Nanobody mutations against a MarR family regulator

A site that combines exposed aromatic rings with charged side chains poses a double problem: a binder must cover the greasy surface without burying charges that have no partner. The site studied here, on a MarR family transcriptional regulator from Sphingobacteriaceae, is of this kind, and the binder was a 116-residue nanobody. The structures were all modeled, so every effect on binding should be read as a prediction rather than a measurement.

Target sequence: MALYRKECMPLGRNAIEVMLYAYGKPGITLSEVSRNLLHCNISQTKRTINTLVSKGVFWSFGYGKKGKPKRFYLSEEGNKHASVYLSFLNAE

Starting nanobody: EVQLVESGGGLVQAGGSLRLSCAASGSISNFDLMGWYRQAPGKQRVVVASITSDDDTGYSNSVKGRFTISRDNAKNTVYLQMNSLKPEDTAVYYCWLDISESNYYWGQGTQVTVSS

Predicted starting complex, target first:
Amino acid sequence: MALYRKECMPLGRNAIEVMLYAYGKPGITLSEVSRNLLHCNISQTKRTINTLVSKGVFWSFGYGKKGKPKRFYLSEEGNKHASVYLSFLNAE
Amino acid sequence: EVQLVESGGGLVQAGGSLRLSCAASGSISNFDLMGWYRQAPGKQRVVVASITSDDDTGYSNSVKGRFTISRDNAKNTVYLQMNSLKPEDTAVYYCWLDISESNYYWGQGTQVTVSS
Repeated sequence: MALYRKECMPLGRNAIEVMLYAYGKPGITLSEVSRNLLHCNISQTKRTINTLVSKGVFWSFGYGKKGKPKRFYLSEEGNKHASVYLSFLNAE
Repeated sequence: EVQLVESGGGLVQAGGSLRLSCAASGSISNFDLMGWYRQAPGKQRVVVASITSDDDTGYSNSVKGRFTISRDNAKNTVYLQMNSLKPEDTAVYYCWLDISESNYYWGQGTQVTVSS
């Protein structure tokens, strides 16, 4: 848990929550996730999502233009992982 | 308020092509991001292609190289050219337009069915 702020959960737990949050949505932004889900600063949220992108769970698109943020989309692989995980939770 | 109407769906054999259109009731030049998502039976919707107001495009891995998104601001229309279609592409296809982080417009969807 080195480098985590007290207001943020560990990276692995945040990654699962971000993945499940994005399930069924058109695209998510760093600020949306930081404010509404993780309640972490943008830097910590960015690290979580960039890890998911590097693992192929998300793909990203767009750069900010006139304040327009980059968007992150669950990949097909990420969508499969999320659906399996939700299926497991619902069976309990 | 903007209304979106998708068209161009249908039944096609594997390896075939379709071109989807999404006509908007207002100008699309003011939108930050536009795109297409699809929803297969019993599954959640997944975004397959996105385009910005500057014509930057992005694609999911499963469609990259086969699908092309484009837009025509004069006709207020977003297109999805779908080539080399596979049975796995069978879904209802929706267009969407994003004004801001919390504000999306969605179409009614158009069915695409790819038979083997």

Residues are numbered sequentially along each chain, not by an antibody scheme. The target presented W59, F61, R71 and Y73 on strands, P26, K65 and K68 on loops, and E32, E76 and N79 on helices. All mutations were in the nanobody. Each design was built on and compared with the best one so far, called the reference, which at first was the starting sequence.

Design 1. L33V shortened a CDR1 leucine that lay against target F61 and R71, while S102R replaced a CDR3 serine with no stable target contact. The pair was expected to enhance affinity and became the reference. V33 kept the contact with R71, R102 found no steady partner, and binder D54 and S60 lost their packing on target K65 and W59, respectively. These contacts did not explain the gain.

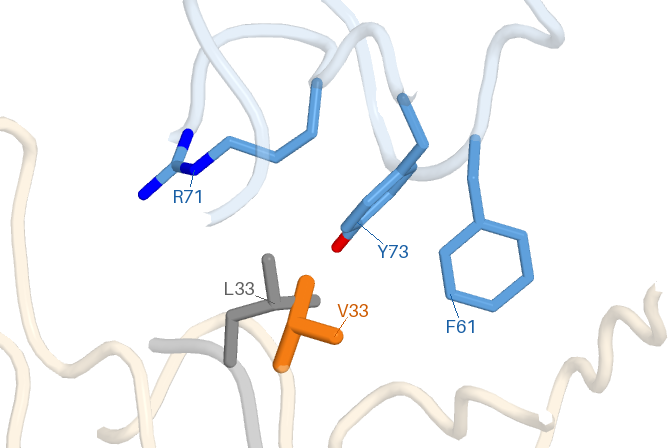
L33V near target F61, R71 and Y73, with the old side chain gray, the new one orange and target residues blue. The close-ups each come from a single predicted structure, whose polar contacts are dashed; only those that persist from model to model count as bonds in the text.

Design 2. D54N and G58Y in CDR2 were combined with S100R in CDR3. Of the old residues, only G58 reached the target with any consistency, grazing W59 and F61. The design was predicted to bind more weakly. Y58 packed against target W59, but the pose shifted, pulling binder V47 off W59 and Y73 and binder S50 off F61. The tyrosine may have needed more room than the original pose offered.

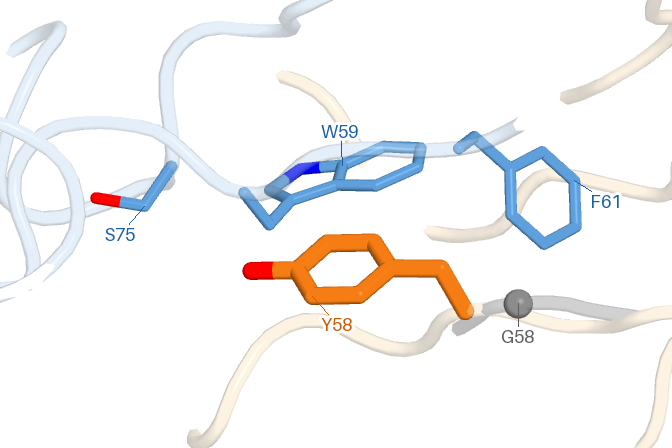
G58Y with target W59, F61 and S75.

Design 3. S50G removed a CDR2 side chain resting on target F61, G58S added one beside W59 and F61, and D98N neutralized a CDR3 aspartate paired with target R71. Predicted affinity was essentially unchanged. G50 made only slight contact, whereas S58 packed on both rings and hydrogen-bonded to W59. N98 stayed against R71 without the salt bridge, and binder Y37 gained a hydrogen bond to the backbone of target P26. Gains and losses may have canceled, and the reference was kept.

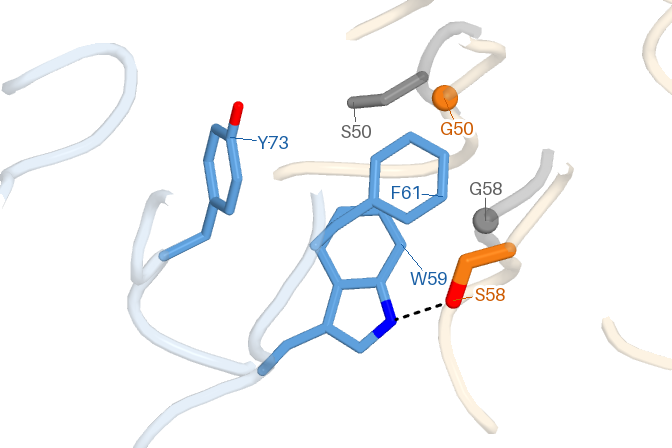
G58S and S50G with target W59, F61 and Y73.

Design 4. V33G and S50G stripped away side chains that met target R71 and F61, respectively, and T57V altered a CDR2 residue at the edge of F61. The combination was predicted to be harmless but was not adopted. G33 lost steady contact, and G50 and V57 only brushed F61. New packing by binder D32 on target R71, and by binder D56 on target G62 and Y63, may have compensated.

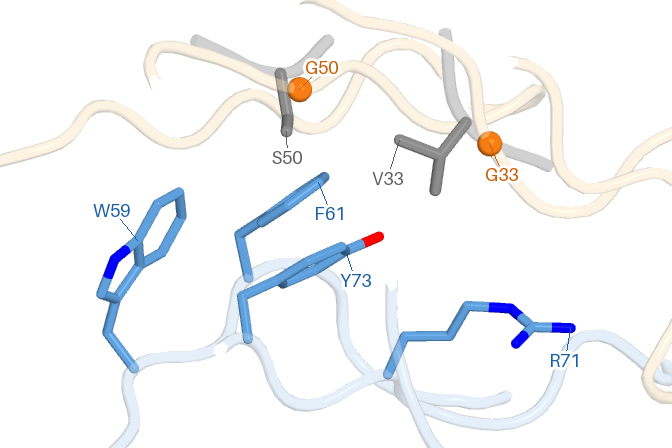
S50G and V33G with target W59, F61, R71 and Y73.

Design 5. V33I enlarged the valine against target R71, D54V replaced an aspartate with no lasting contact, and G58F put a ring where glycine skirted target W59 and F61. The set was computed to be unfavorable. No reliable pose emerged, so new contacts could not be assigned. Crowding at position 58 was one possibility, in keeping with design 2.

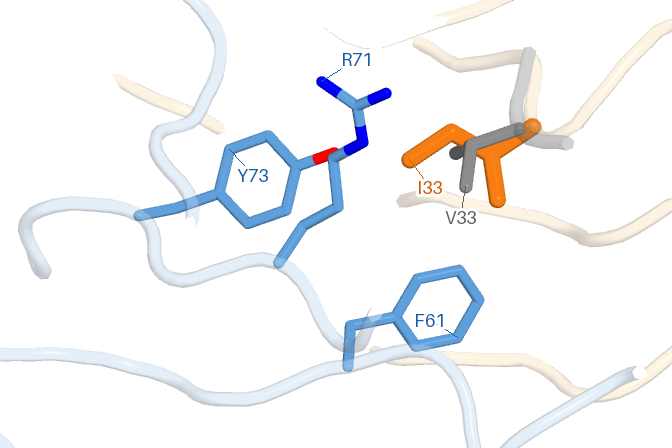
V33I with target F61, R71 and Y73.

Design 6. F31S removed a CDR1 ring that lightly touched target K68. In CDR3, S100A changed a residue without a regular partner, and Y104P replaced a tyrosine lying on target P26. Together they were expected to reduce affinity. S31 had no steady contact, A100 grazed target R71, and P104 still packed on P26. The contacts changed too little to show a cause, though proline could have disturbed the loop by restricting its backbone.

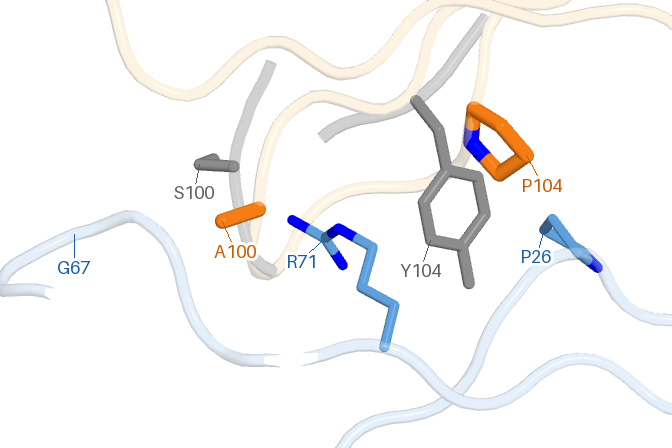
Y104P and S100A with target P26, G67 and R71.

Design 7. S53E, made alone, placed an acid in CDR2 where serine just reached target K68. The design was level with the reference by the score and was set aside. E53 did form a salt bridge with K68. An exposed ion pair may repay little more than the cost of shedding water and restraining two flexible side chains.

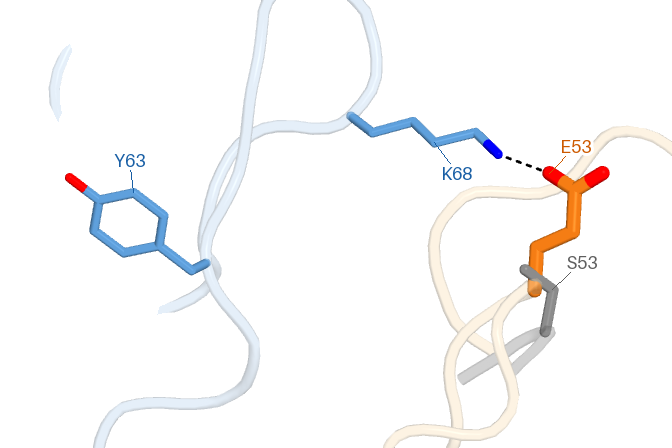
S53E with target Y63 and K68.

Design 8. D32Q took the charge from a CDR1 residue that by now formed a salt bridge with target R71. I51Y and G58V enlarged CDR2 residues in marginal contact with target F61 and, for G58, W59. The design was predicted to bind much more weakly and could not be placed with confidence. Both the lost charge and the added bulk were plausible causes.

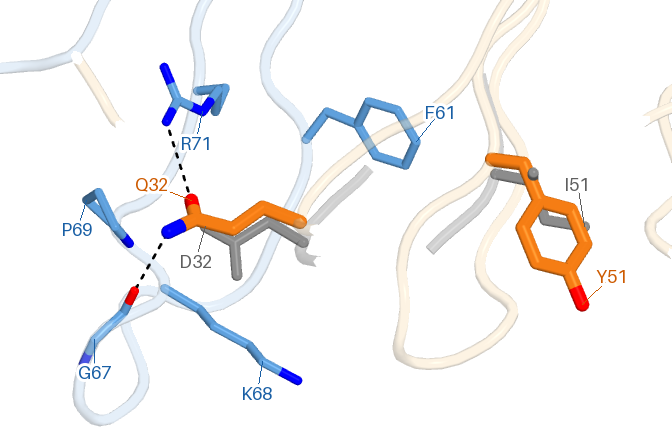
D32Q and I51Y with target F61, G67, K68, P69 and R71.

Design 9. G58E introduced a charge at the glycine bordering target W59 and F61. E101W replaced a CDR3 glutamate that hydrogen-bonded to target T29, S31 and the E32 backbone and paired with target R35, despite lying near the like charge of E32. The mutations were computed to be strongly unfavorable, leaving no dependable pose. Tryptophan probably could not sustain that polar network, and a carboxylate may have been poorly suited to the aromatic patch.

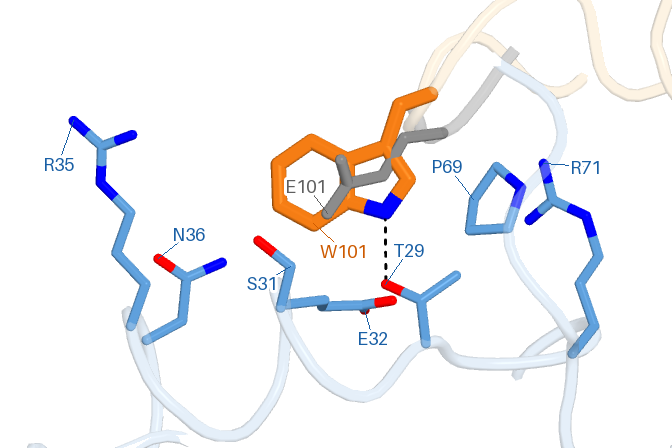
E101W with target T29, S31, E32, R35, N36, P69 and R71.

Design 10. S50F put a large ring in place of the serine on target F61, and W96G deleted the CDR3 ring covering target P26 and Y73. This exchange was predicted to be harmful, and the binding pose was uncertain. Losing tryptophan could have left a hollow, or phenylalanine could have overfilled its space; the design did not separate the two.

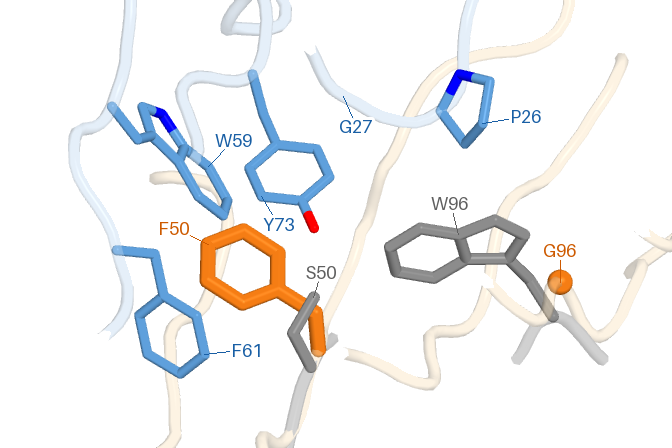
S50F and W96G with target P26, G27, W59, F61 and Y73.

Design 11. S50N and G58F enlarged two CDR2 residues, the first packed on target F61 and the second skimming W59 and F61. The result was far inferior by the score, with no trustworthy pose. Every design with a residue larger than serine at position 58 had fared poorly, suggesting limited room, although other mutations were always present.

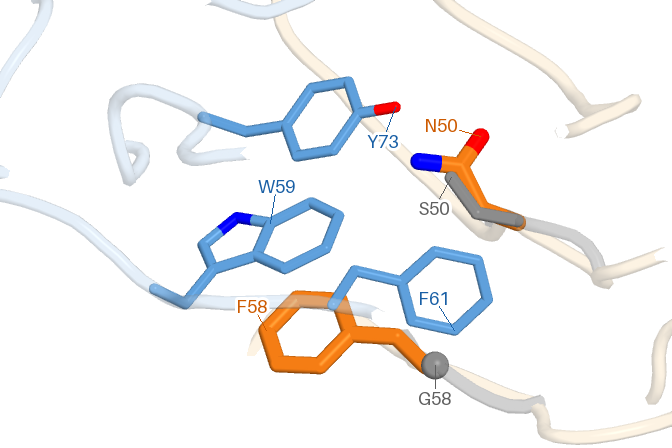
S50N and G58F with target W59, F61 and Y73.

Design 12. S29I changed a CDR1 residue with no stable contact, T52N replaced a CDR2 threonine against target F61 and Y63, and D98E lengthened the acid paired with target R71. The design was predicted to bind more tightly and became the reference. I29 remained without a partner, N52 packed on F61, and E98 preserved the salt bridge. Binder Q44, V47 and S50 gained packing on target G24, P26 and Y73, respectively. The nanobody may have seated more closely, but no single mutation could be credited.

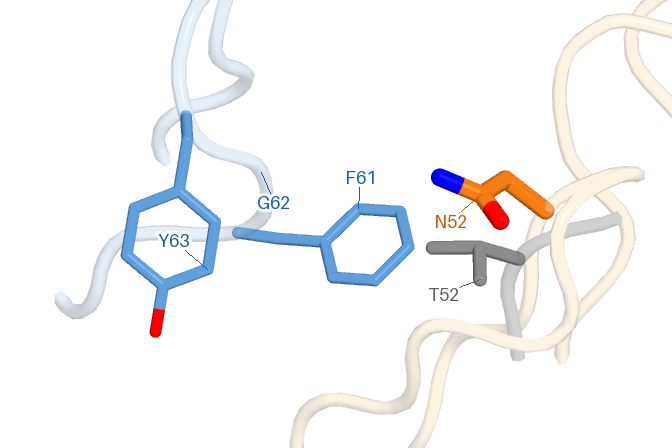
T52N with target F61, G62 and Y63.

Design 13. D56E extended a CDR2 acid on the fringe of target F61, and E98K reversed the charge that paired with target R71. They were expected to reduce affinity sharply. E56 packed on F61, while K98 paired with target E32 and hydrogen-bonded to the backbone of target G27, yet remained near R71. Binder V33 and Q44 lost packing on target F61 and G24. Repulsion from R71 was a likely factor, since neutral N98 had been tolerated in design 3.

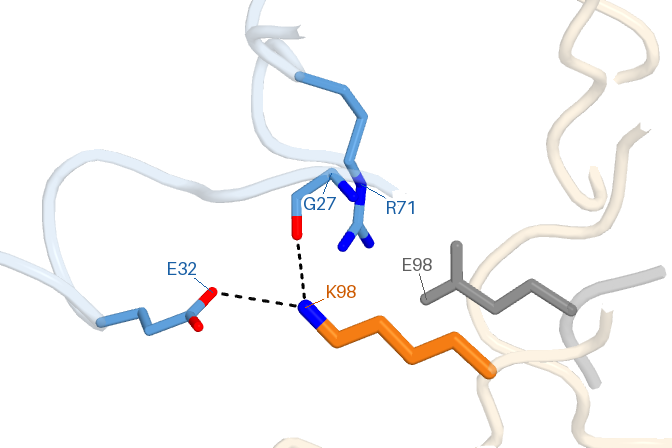
E98K with target G27, E32 and R71.

Design 14. D54N alone converted a CDR2 carboxylate to an amide. In this reference, D54 formed salt bridges with target K65 and K68. The mutation was predicted to be very harmful. N54 hardly reached either lysine, and binder Q44 and V47 lost packing on target G24 and P26, although Q44 gained a hydrogen bond to target Y23. Because the two side chains are similar in shape, the missing charge was the probable cause.

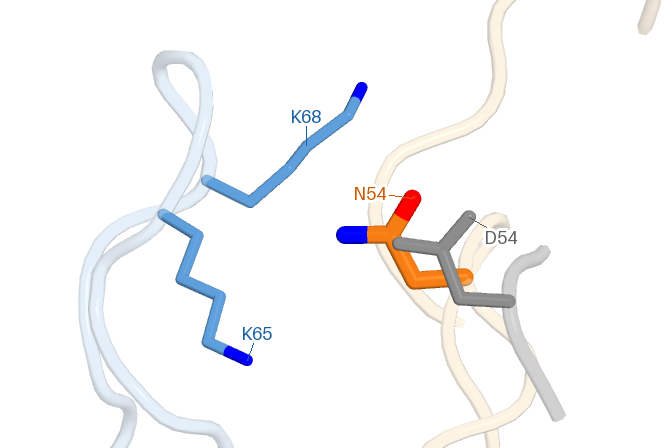
D54N with target K65 and K68.

Design 15. S50V alone replaced the serine that now packed on target F61 and Y73 and hydrogen-bonded to Y73. The mutation was computed to be favorable and was carried into the reference. V50 gave up the hydrogen bond but packed against target W59, F61 and Y73 together. A compact nonpolar group seemed to fit among these rings, consistent with the absence of any gain in designs carrying glycine, asparagine or phenylalanine here.

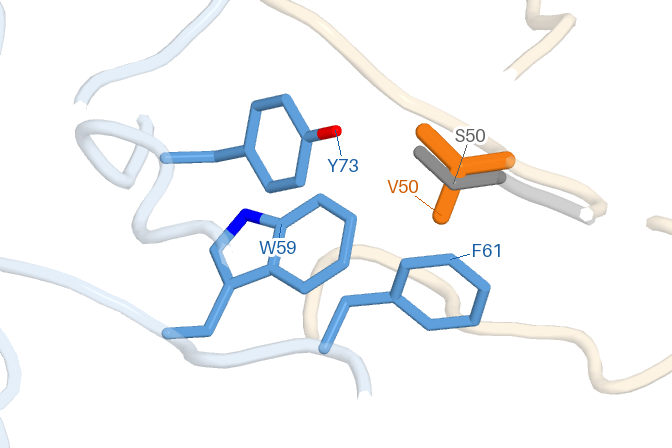
S50V with target W59, F61 and Y73.

Design 16. N52V replaced the asparagine on target F61, Y59W enlarged a CDR2 tyrosine in slight contact with target W59, and Y104V shrank the residue on target P26. Binding was predicted to be much weaker. V52 still packed on F61 and the new tryptophan added no firm contact, while V104 scarcely reached P26 and binder D32 lost its salt bridge with target R71. Either loss could have contributed, and design 6 had also suffered when Y104 was among the residues replaced.

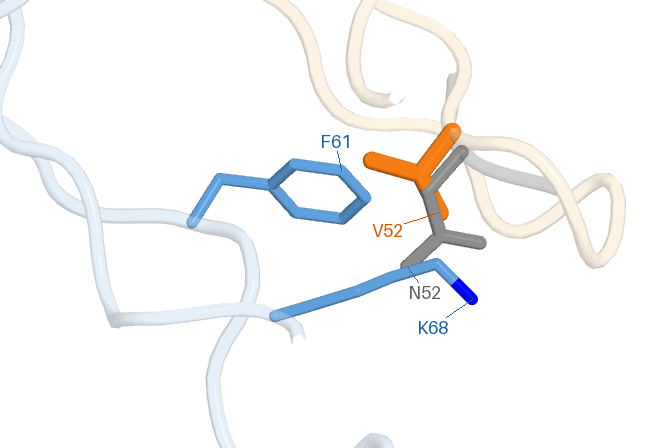
N52V with target F61 and K68.

Design 17. D32A removed the acid paired with target R71, and G58S again added a hydroxyl beside target W59 and F61. R102N replaced an arginine that now paired with target E32 and hydrogen-bonded to the target G27 backbone. The design was inferior by the score. S58 packed on both rings, but A32 and N102 only grazed their former salt-bridge partners, and framework packing on target P26, W59 and E76 receded. Since S58 had been tolerated in design 3, the lost ion pairs were the likelier cause.

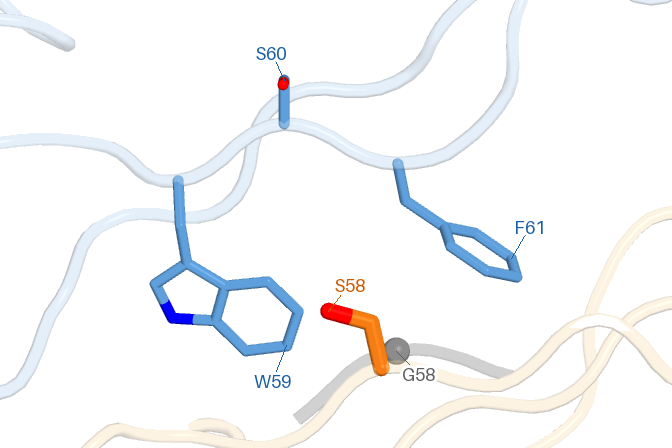
G58S with target W59, S60 and F61.

Design 18. N52Y and D56W placed large aromatics at two CDR2 positions that packed on target F61. The pair was expected to reduce affinity greatly. Y52 hydrogen-bonded to the F61 backbone and met target G62, and W56 spread across target F61, G62 and Y63. However, the pose moved, breaking the salt bridge from binder R38 to target E76 and the packing of binder Q44 and V46 on target G24 and N79. The local gains apparently came at the framework's expense.

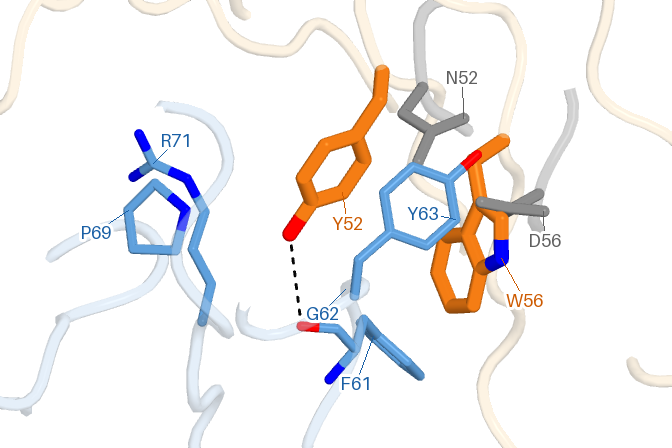
D56W and N52Y with target F61, G62, Y63, P69 and R71.

The best overall was design 15, which carried S29I, L33V, S50V, T52N, D98E and S102R. It was predicted to bind much more tightly than the starting nanobody, and its interface was modeled with moderate confidence.

Final nanobody: EVQLVESGGGLVQAGGSLRLSCAASGSIINFDVMGWYRQAPGKQRVVVAVINSDDDTGYSNSVKGRFTISRDNAKNTVYLQMNSLKPEDTAVYYCWLEISERNYYWGQGTQVTVSS

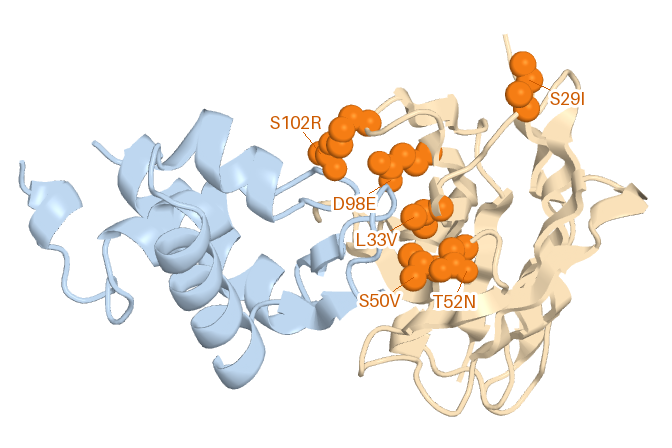
The final complex, with the target pale blue, the nanobody pale orange and side chains that differ from the start as orange spheres.

The predictions favored compact nonpolar side chains against the target's aromatic strands, with binder V47 and V50 on W59 and Y73, and V50 and V33 on F61. Binder W96 and Y104 supplied rings over target P26, while framework R38, Q44 and V46 held target E76, Y23 and N79. Around this core, the models favored complementary charges: binder D54 by target K68, D32 and E98 by target R71, and R102 by target E32. The firmest evidence was for valine at position 50 and an acid at 54, each tested alone, whereas a further acid at 53 brought no predicted gain.

The combined mutations argued more tentatively against anything larger than serine at binder position 58, large rings at 50, 52 or 56, a positive charge at 98, and loss of the rings at 96 and 104 or the acid at 101. New contacts were predicted to be a poor trade when they came with a shifted pose and the loss of existing framework contacts.